Mutating a nanobody against a HotDog ACOT-type domain-containing protein

Target, a HotDog ACOT-type domain-containing protein: MAKSPHDHSELPDPADLGILTTAMPADTNPSGDIFGGWLMSQMDLAAGNIAARVSKGRVATIAVDGMVFLTPVQVGDEVTVYAKLVSVGRTSMKMKVDAYRRPREGEEKTRVTEGIFTFVAIDDMGRPRPVQG

Starting nanobody, numbered sequentially along its chain: EVQLVESGGGVVQPGGSLRLSCAASGFNINLYAMSWVRQAPGKGPEWVSSILALRGTTMYADSVKGRFTISRDNSKNTLYLQMNSLRPEDTALYYCAKDAVPGTVPERSSQGTLVTVSS

A model of the two together, with the target as the first chain:
């Protein structure tokens, strides 16, 4: 029996870990829920750090595709963000980004968000440059 | 279905100002780099300006720096181009585009809005 495409219990490679943090009350919207924009910013930071390392320089986000919010994040949750390089073009890099939550008192991580982030390598003037350069 | 609808073009004297709008539907404008491109009569398309995904870093062609300002309103899913100190050479059809590589001319998918700068 084939596994469901939504069975995401297995964690990504630890080498792809970009950010580990705790969701705090300051990260909530007025309703007390962890703000989705905050989570996206963590995903962008994690993936951007890896893209900058791969391209040995400045990068900028040019697209976020296939964004799926699977499970809410609660205040106090440990949030881990993984980013894996999927493809490299002449100036661009596509990153598969996944975020997980773990309740403070528990061991089990649950996938909360995924998306595809595209970065462009840029020079000091902000112009696109080759990734190998 | 991705749709981009431009408006705000018209006839204006040299030194004048116009504000172009690009209403987007079918995607979240915050998640993609967006560009303005213009095409003057008898010429090929020219990249004018881009605003990048998320943080909204802006980029401009040298010919328009200091005179044009790109911006967006994510709540209205709308892109803008404020054009000041207009010159006759700014006369062109202006269109917005979803841009994968800022500073380049993406495939045109919209009608555009005509800007004419003349006495």
């Amino acid at each position: 029996m084939a596994k469901s495409p939504h069975d995401h219990s297995e964690l990504p490679d630890p080498a792809d870990l970009g950010i580990l943090t705790t969701a705090m009350p300051a990260d909530t919207n007025p309703s007390g829920d962890i703000f989705g924009g905050w989570l996206m910013s963590q995903m962008d930071l994690a993936a951007g750090n890896i893209a900058a390392r791969v391209s040995k320089g400045r990068v900028a986000t040019i697209a976020v595709d296939g964004m799926v919010f699977l499970t809410p994040v609660q205040v106090g949750d440990e949030v881990t963000v993984y980013a894996k390089l999927v493809s490299v073009g002449r100036t661009s890099m596509k990153m598969k980004v996944d975020a997980y939550r773990r309740p403070r008192e528990g061991e089990e991580k649950t996938r909360v968000t995924e998306g595809i982030f595209t970065f462009v390598a840029i020079d000091d003037m902000g112009r696109p440059r080759p990734v190998q350069g | 279905e991705v749709q981009l609808v431009e408006s705000g073009g018209g006839v204006v004297q040299p030194g004048g100002s116009l504000r172009l709008s690009c209403a987007a539907s079918g995607f979240n404008i915050n998640l993609y780099a967006m560009s303005w491109v213009r095409q003057a009569p008898g010429k090929g398309p020219e990249w004018v300006s881009s605003i990048l995904a998320l943080r909204g870093t802006t980029m401009y062609a040298d010919s328009v720096k200091g005179r044009f300002t790109i911006s967006r309103d994510n709540s209205k899913n709308t892109l803008y181009l404020q054009m000041n100190s207009l010159r006759p050479e700014d006369t062109a059809l202006y269109y917005c585009a979803k841009d994968a590589v800022p500073g380049t001319v993406p495939e045109r998918s919209s009608q555009g809005t005509l800007v004419t700068v003349s006495s």

The structures and binding effects described here, however reasonable they seem, are computed rather than measured.

The first design carries the nanobody mutation Tyr32Met and is predicted to bind more weakly than the starting sequence, which remains the baseline. Tyr32 lies against Ala63 and Asp65 on a target strand and forms a hydrogen bond with Asp65. Methionine lacks both the ring and the hydroxyl, but the mutant cannot be placed reliably on the target, so its contacts are unknown.

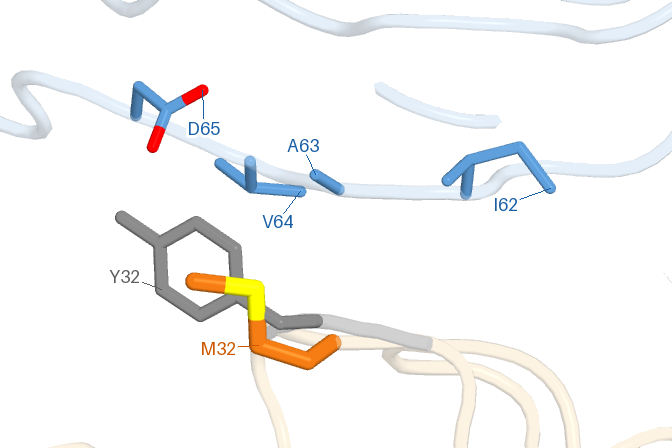
Tyr32Met beside target residues Ile62 to Asp65, with the old side chain in gray, the new one in orange and the target's residues in blue. In every panel, a dashed line is a polar contact in that particular model; the text counts only contacts that most of the models share.

At the same position, Tyr32His is computed to be favorable and becomes the baseline. Histidine loses the hydrogen bond and only grazes target residues Ile62 to Asp65, so the contacts do not explain the gain. Taken with the methionine result, it may mean that a compact, polar ring suits this site.

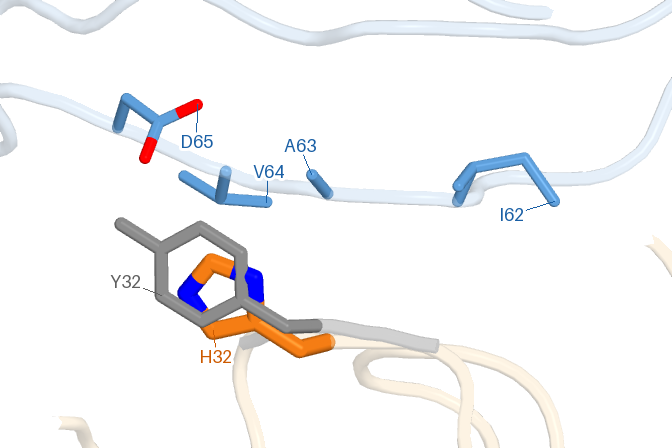
Tyr32His alongside Ile62, Ala63, Val64 and Asp65 of the target.

A design combining Arg55Trp, Met59Leu and Asp99Val is predicted to bind far more weakly and is discarded. In the baseline, Arg55 forms a salt bridge with Asp44 and rests against Leu45, both on a target helix, while nanobody Met59 and Asp99 make only glancing contact. The mutant has no dependable modelled arrangement. Loss of the charge pair is a plausible cause, though the three effects cannot be separated.

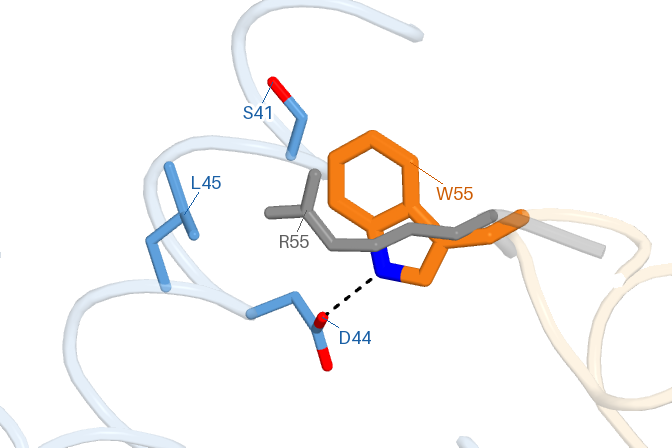
Arg55Trp with target residues Ser41, Asp44 and Leu45.

Thr104Asn is computed to be unfavorable, so threonine stays. Thr104 sits against target Pro128, whereas asparagine finds no lasting partner. Nearby, nanobody Pro102 gains contact with target Arg127, but nanobody Val101 loses target Val120. The more polar side chain may disturb the loop's fit on this nonpolar patch.

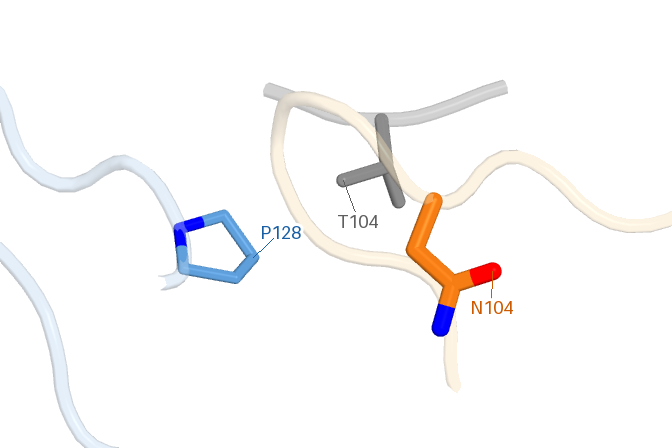
Thr104Asn near Pro128 of the target.

Together, Leu31Val, Leu52Glu and Arg55His are computed to be strongly unfavorable, and none is kept. In the baseline, Leu31 contacts target Val64 and shares a backbone hydrogen bond with it, Leu52 covers target Ala60, and Arg55 pairs with target Asp44. No trustworthy complex emerges for the mutant. A shortened side chain, a charge on a nonpolar surface and a lost salt bridge could each contribute.

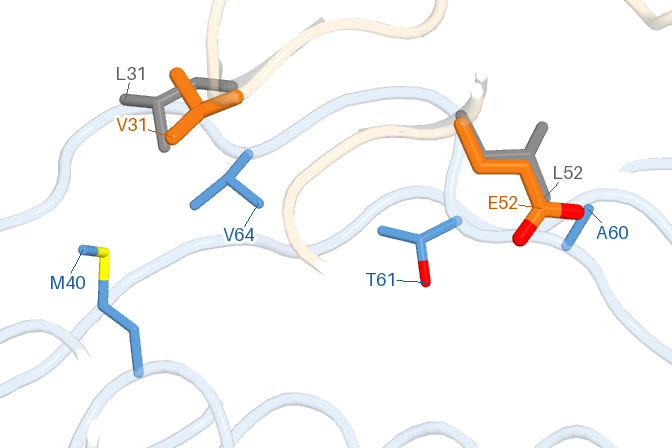
Leu31Val and Leu52Glu, superimposed on the earlier design's pose, with target Met40, Ala60, Thr61 and Val64.

With Ala53Tyr, the nanobody is predicted to bind much more weakly, and the baseline stands. Ala53 fits against target Thr61, their backbones joined by a hydrogen bond. Such a close approach probably leaves no room for a tyrosine ring, although the mutant's position is too uncertain to show this.

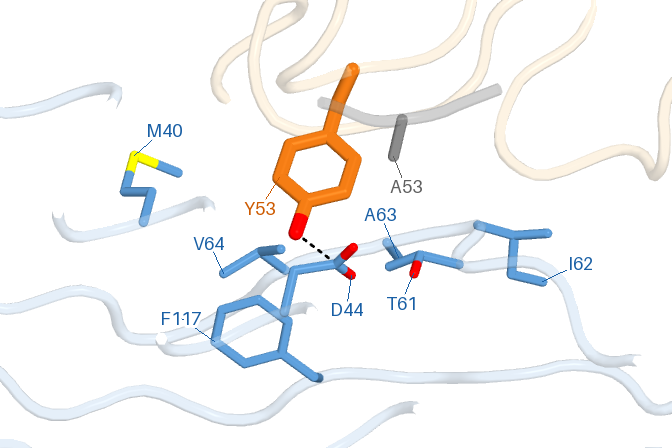
Ala53Tyr among target residues including Met40, Asp44, Thr61 and Phe117.

The next design combines Asn30Leu, Leu52Phe and Val101Tyr. It is predicted to bind more tightly, and all three mutations enter the baseline. Leu30 brushes target Met40, where asparagine had no stable contact, and Phe52 covers target Ala60 as leucine did. Tyr101 retains valine's contacts with target Val120 and Pro128 and also reaches Ile62. Elsewhere, nanobody Met59 settles against target Gly126, while nanobody Thr104 leaves target Pro128. Broader coverage of nonpolar surface is a likely explanation, but no single mutation can be credited.

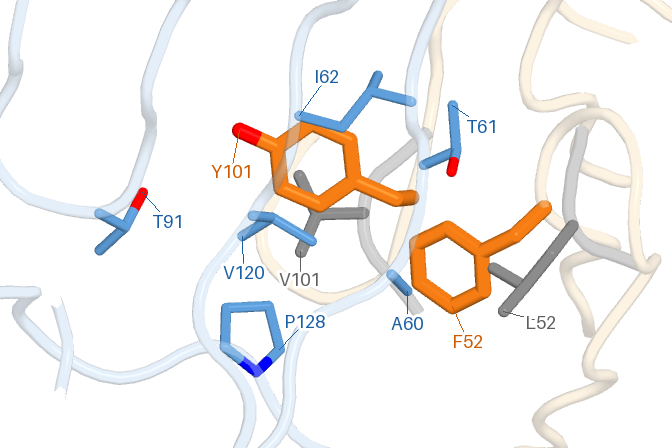
Val101Tyr and Leu52Phe with target residues including Ala60, Ile62, Val120 and Pro128.

Phe52Asn is computed to be highly unfavorable and is not adopted. The phenyl ring lies on target Ala60, whereas asparagine hardly reaches Ala60 or Thr61. A small amide presumably buries less surface and is costly to strip of water without a hydrogen-bonding partner.

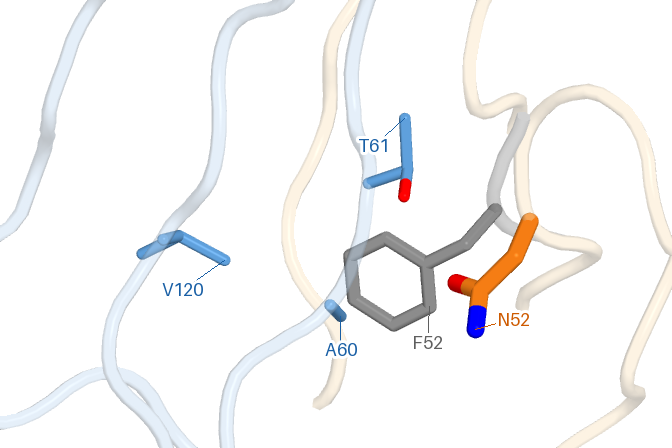
Phe52Asn facing target Ala60, Thr61 and Val120.

Much weaker binding is predicted for the combination of Leu30Ile, Ala53Thr and Leu54Ile, which is set aside. Position 30 still skims target Met40. Thr53 contacts target Thr61 and Ile62 and hydrogen-bonds to the Thr61 backbone, but alanine's backbone-to-backbone bond is gone. Ile54 keeps target Met40, Asp44 and Val64 while losing Phe117. Side chains that branch next to the backbone may fit poorly here, though the design does not reveal which mutation matters most.

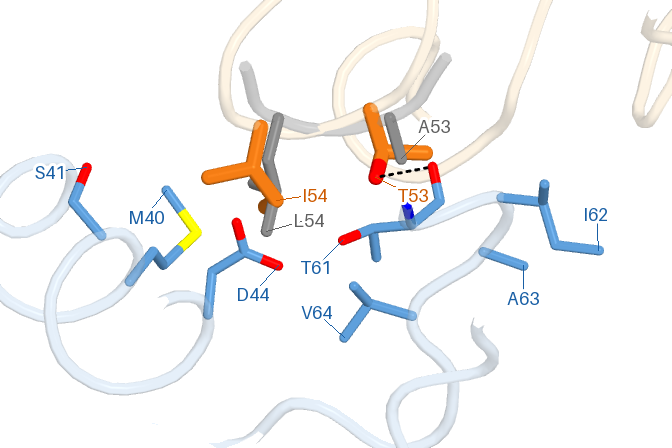
Leu54Ile and Ala53Thr near target Met40, Asp44 and Thr61 to Val64.

His32Met, Leu54Asn and Pro102Val, introduced together, are computed to be very unfavorable, leaving the baseline unchanged. Nanobody His32 and Pro102 touch the target only lightly, but Leu54 nestles among target Met40, Asp44, Val64 and Phe117. A polar amide in this largely hydrophobic site is a reasonable suspect, which remains unconfirmed because the mutations are combined and the resulting complex is poorly defined.

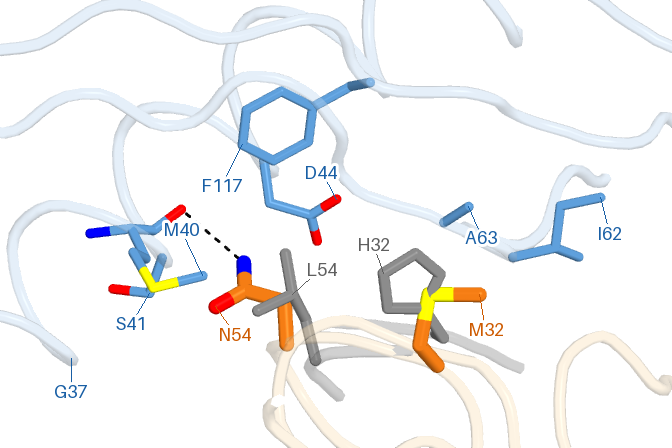
Leu54Asn and His32Met with target residues including Met40, Asp44, Ile62 and Phe117.

The Leu31Ile design is predicted to bind far more weakly, so leucine is retained. Isoleucine preserves the packing and backbone hydrogen bond with target Val64 and adds contact with target Met40, but nanobody Leu54 loses its own contact with Val64. This suggests that the two leucines fit as a unit, although the visible change is modest for so large a penalty.

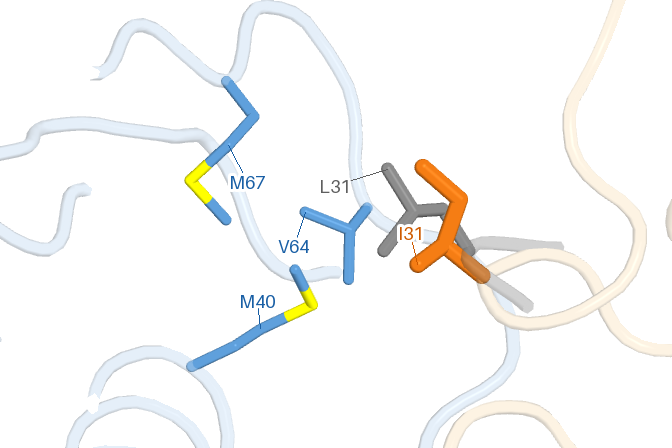
Leu31Ile beside target Met40, Val64 and Met67.

Leu54Tyr is computed to be unfavorable and is dropped. Tyrosine forms hydrogen bonds to the backbone of target Gly37 and Ser41 and lies against Met40, Ser41 and Asp44, but gives up leucine's contacts with target Val64 and Phe117. The new polar bonds apparently do not compensate for a poorer hydrophobic fit.

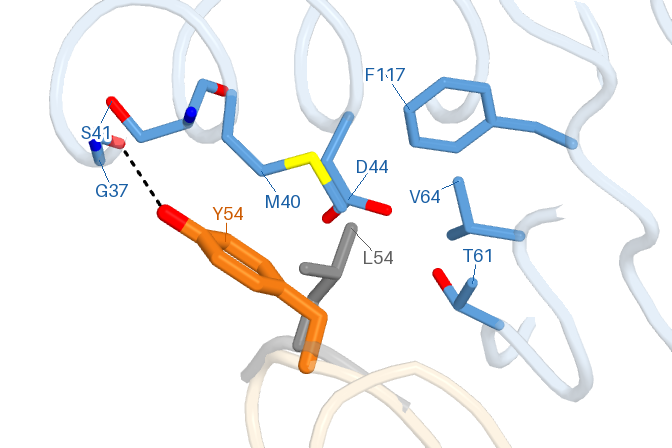
Leu54Tyr with target residues including Gly37, Met40, Ser41, Asp44 and Phe117.

Leu54Phe gives a design that is predicted to bind more weakly, and the baseline keeps Leu54. Phenylalanine maintains contact with target Met40, Asp44, Val64 and Phe117 and adds Thr61, so lost contacts cannot account for the result. The site may simply accommodate leucine's shape better than a larger, flat ring.

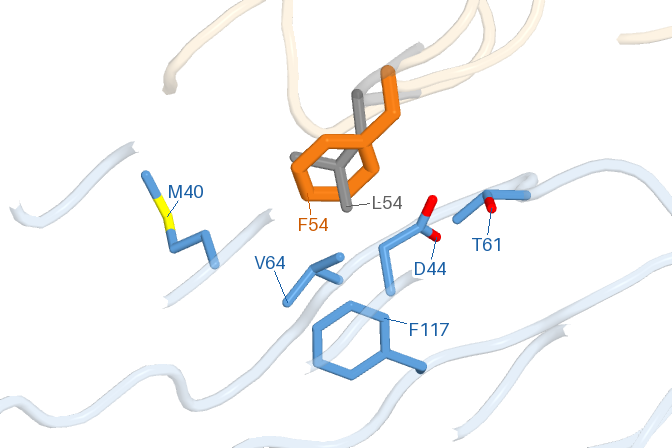
Leu54Phe among target Met40, Asp44, Thr61, Val64 and Phe117.

Pro102Gly is computed to be roughly neutral and is not carried forward. Proline and glycine both make only marginal contact with target Pro128, which suggests that the proline ring contributes little in this baseline.

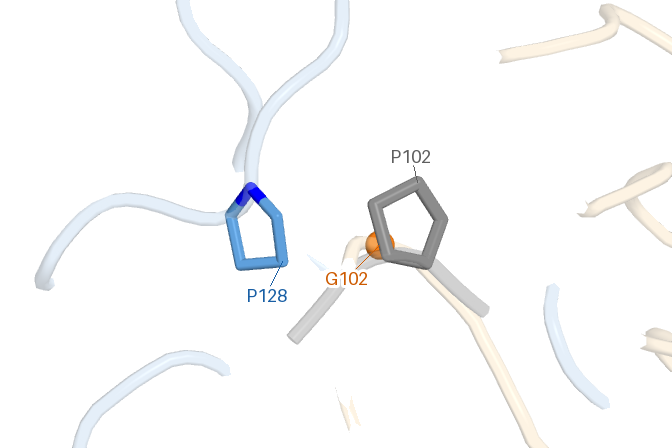
Pro102Gly next to target Pro128.

Tighter binding is predicted for Met59Trp, which joins the baseline. Methionine rests only on target Gly126, whereas tryptophan spreads across the target loop residues Arg58, Asp124, Met125 and Gly126. Nanobody Pro102 also gains contact with target Arg127. The broad indole probably helps by covering loop surface that a slender side chain leaves exposed.

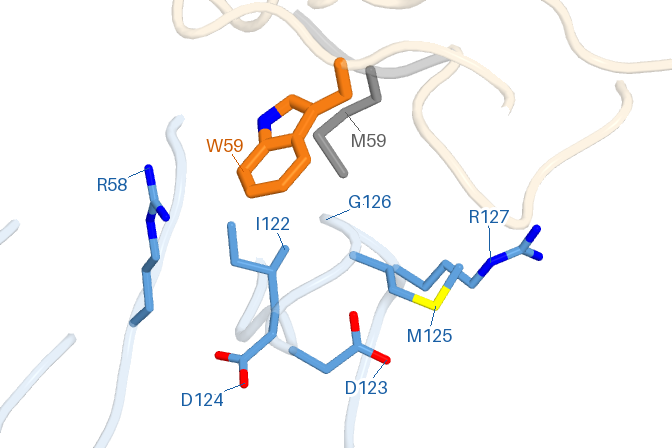
Met59Trp with target Arg58 and the loop from Ile122 to Arg127.

A design bearing Leu31Phe, Trp59Gln and Pro102Trp is predicted to bind much more weakly and is rejected. Phe31 keeps leucine's interactions with target Val64 and adds Met40, while Trp102 adds target Pro128 to proline's contacts with Gly126 and Arg127. Gln59 exchanges the indole's wide coverage for a hydrogen bond to the backbone of target Gly126. That exchange, crowding at position 31, or the added bulk at position 102 could be responsible.

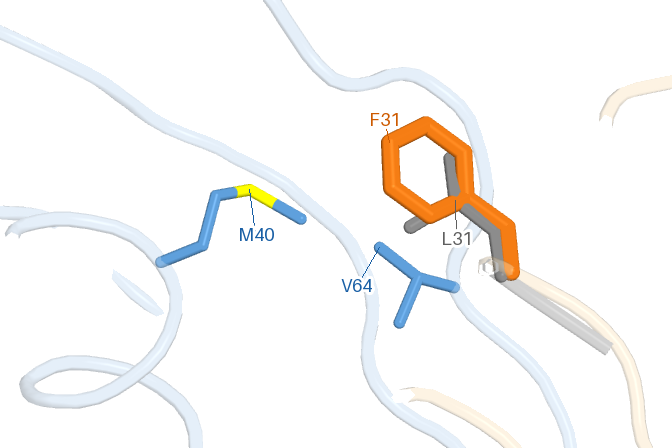
Leu31Phe beside Met40 and Val64 of the target.

Asp99Asn leaves predicted binding essentially unchanged, and the baseline retains aspartate. Either side chain just skirts target Ile62 and Ala63, so the negative charge seems to matter little here.

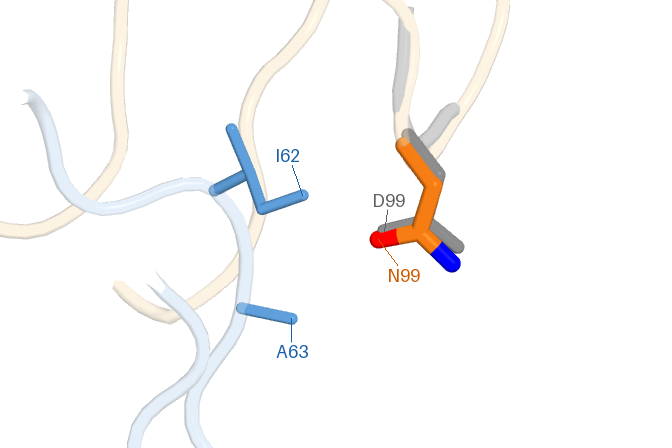
Asp99Asn near target Ile62 and Ala63.

Phe52Asn, now made in the baseline containing Trp59, is computed to be strongly unfavorable and is not kept. Here Phe52 covers target Ala60, Ile62 and Val120, while asparagine only grazes Ala60 and Thr61. Nanobody Thr104 regains target Pro128, but Leu54 loses target Met40, and Trp59 loses target Arg58 and Asp124. The phenyl ring thus appears to support the fit of other nanobody residues as well as burying surface itself.

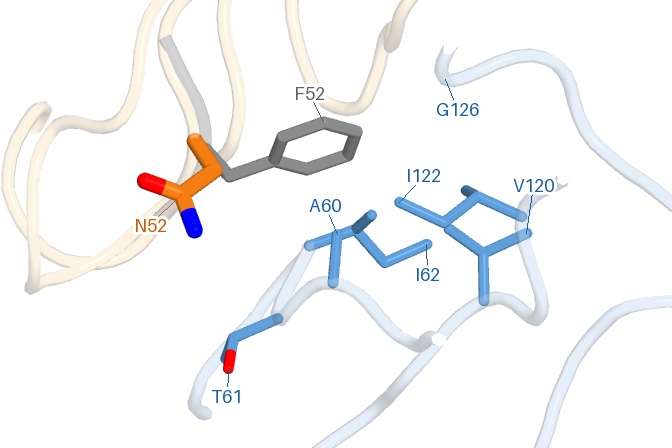
Phe52Asn with target residues including Ala60, Thr61, Ile62 and Val120.

The best design overall is the one produced by Met59Trp, which also carries Asn30Leu, Tyr32His, Leu52Phe and Val101Tyr. It is predicted to bind far more tightly than the starting nanobody, and its interface is modelled with confidence.

Its sequence is: EVQLVESGGGVVQPGGSLRLSCAASGFNILLHAMSWVRQAPGKGPEWVSSIFALRGTTWYADSVKGRFTISRDNSKNTLYLQMNSLRPEDTALYYCAKDAYPGTVPERSSQGTLVTVSS

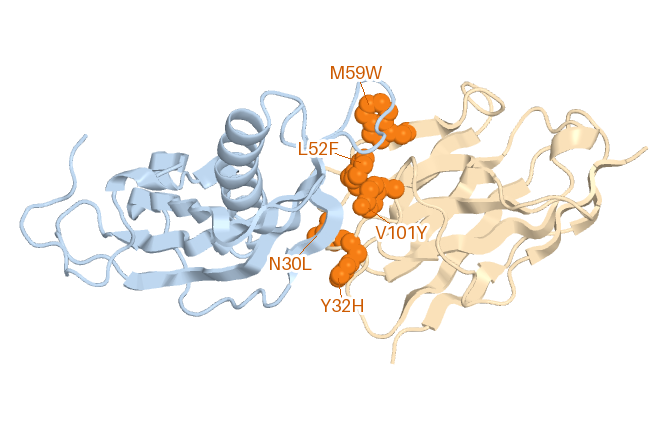
The whole final complex, with the target in pale blue, the nanobody in pale orange and the side chains that differ from the start as orange spheres.

Against this target, the predictions favor a binder that pairs its backbone with the strand running from Ala60 to Asp65. Nanobody Leu31, Ala33 and Ala53 form backbone hydrogen bonds with target Val64, Ile62 and Thr61, respectively. Around these bonds, shape appears to matter more than added contact. The preferred residues are leucine at 31, a small alanine at 53, and leucine at 54, where it meets target Met40, Asp44, Val64 and Phe117. Nanobody Arg55 supplies a salt bridge to target Asp44 and seems worth preserving, although it is never mutated alone. At position 32, histidine is favored over tyrosine and methionine despite its light contact.

Beyond this core, the predictions favor aromatic side chains: Phe52 over target Ala60, Ile62 and Val120, and Trp59 across target Arg58 and Asp124 to Gly126. Tyr101, against target Ile62, Val120 and Pro128, fits the same pattern, though its benefit, like that of Leu30, is never isolated. The nanobody tolerates asparagine at 99 and, in the baseline preceding Trp59, glycine at 102. The changes to avoid, on the evidence of single mutations, are isoleucine at 31, asparagine at 52 or 104, and aromatic bulk at 53 or 54. No design that trades hydrophobic packing for a new hydrogen bond is predicted to bind more tightly.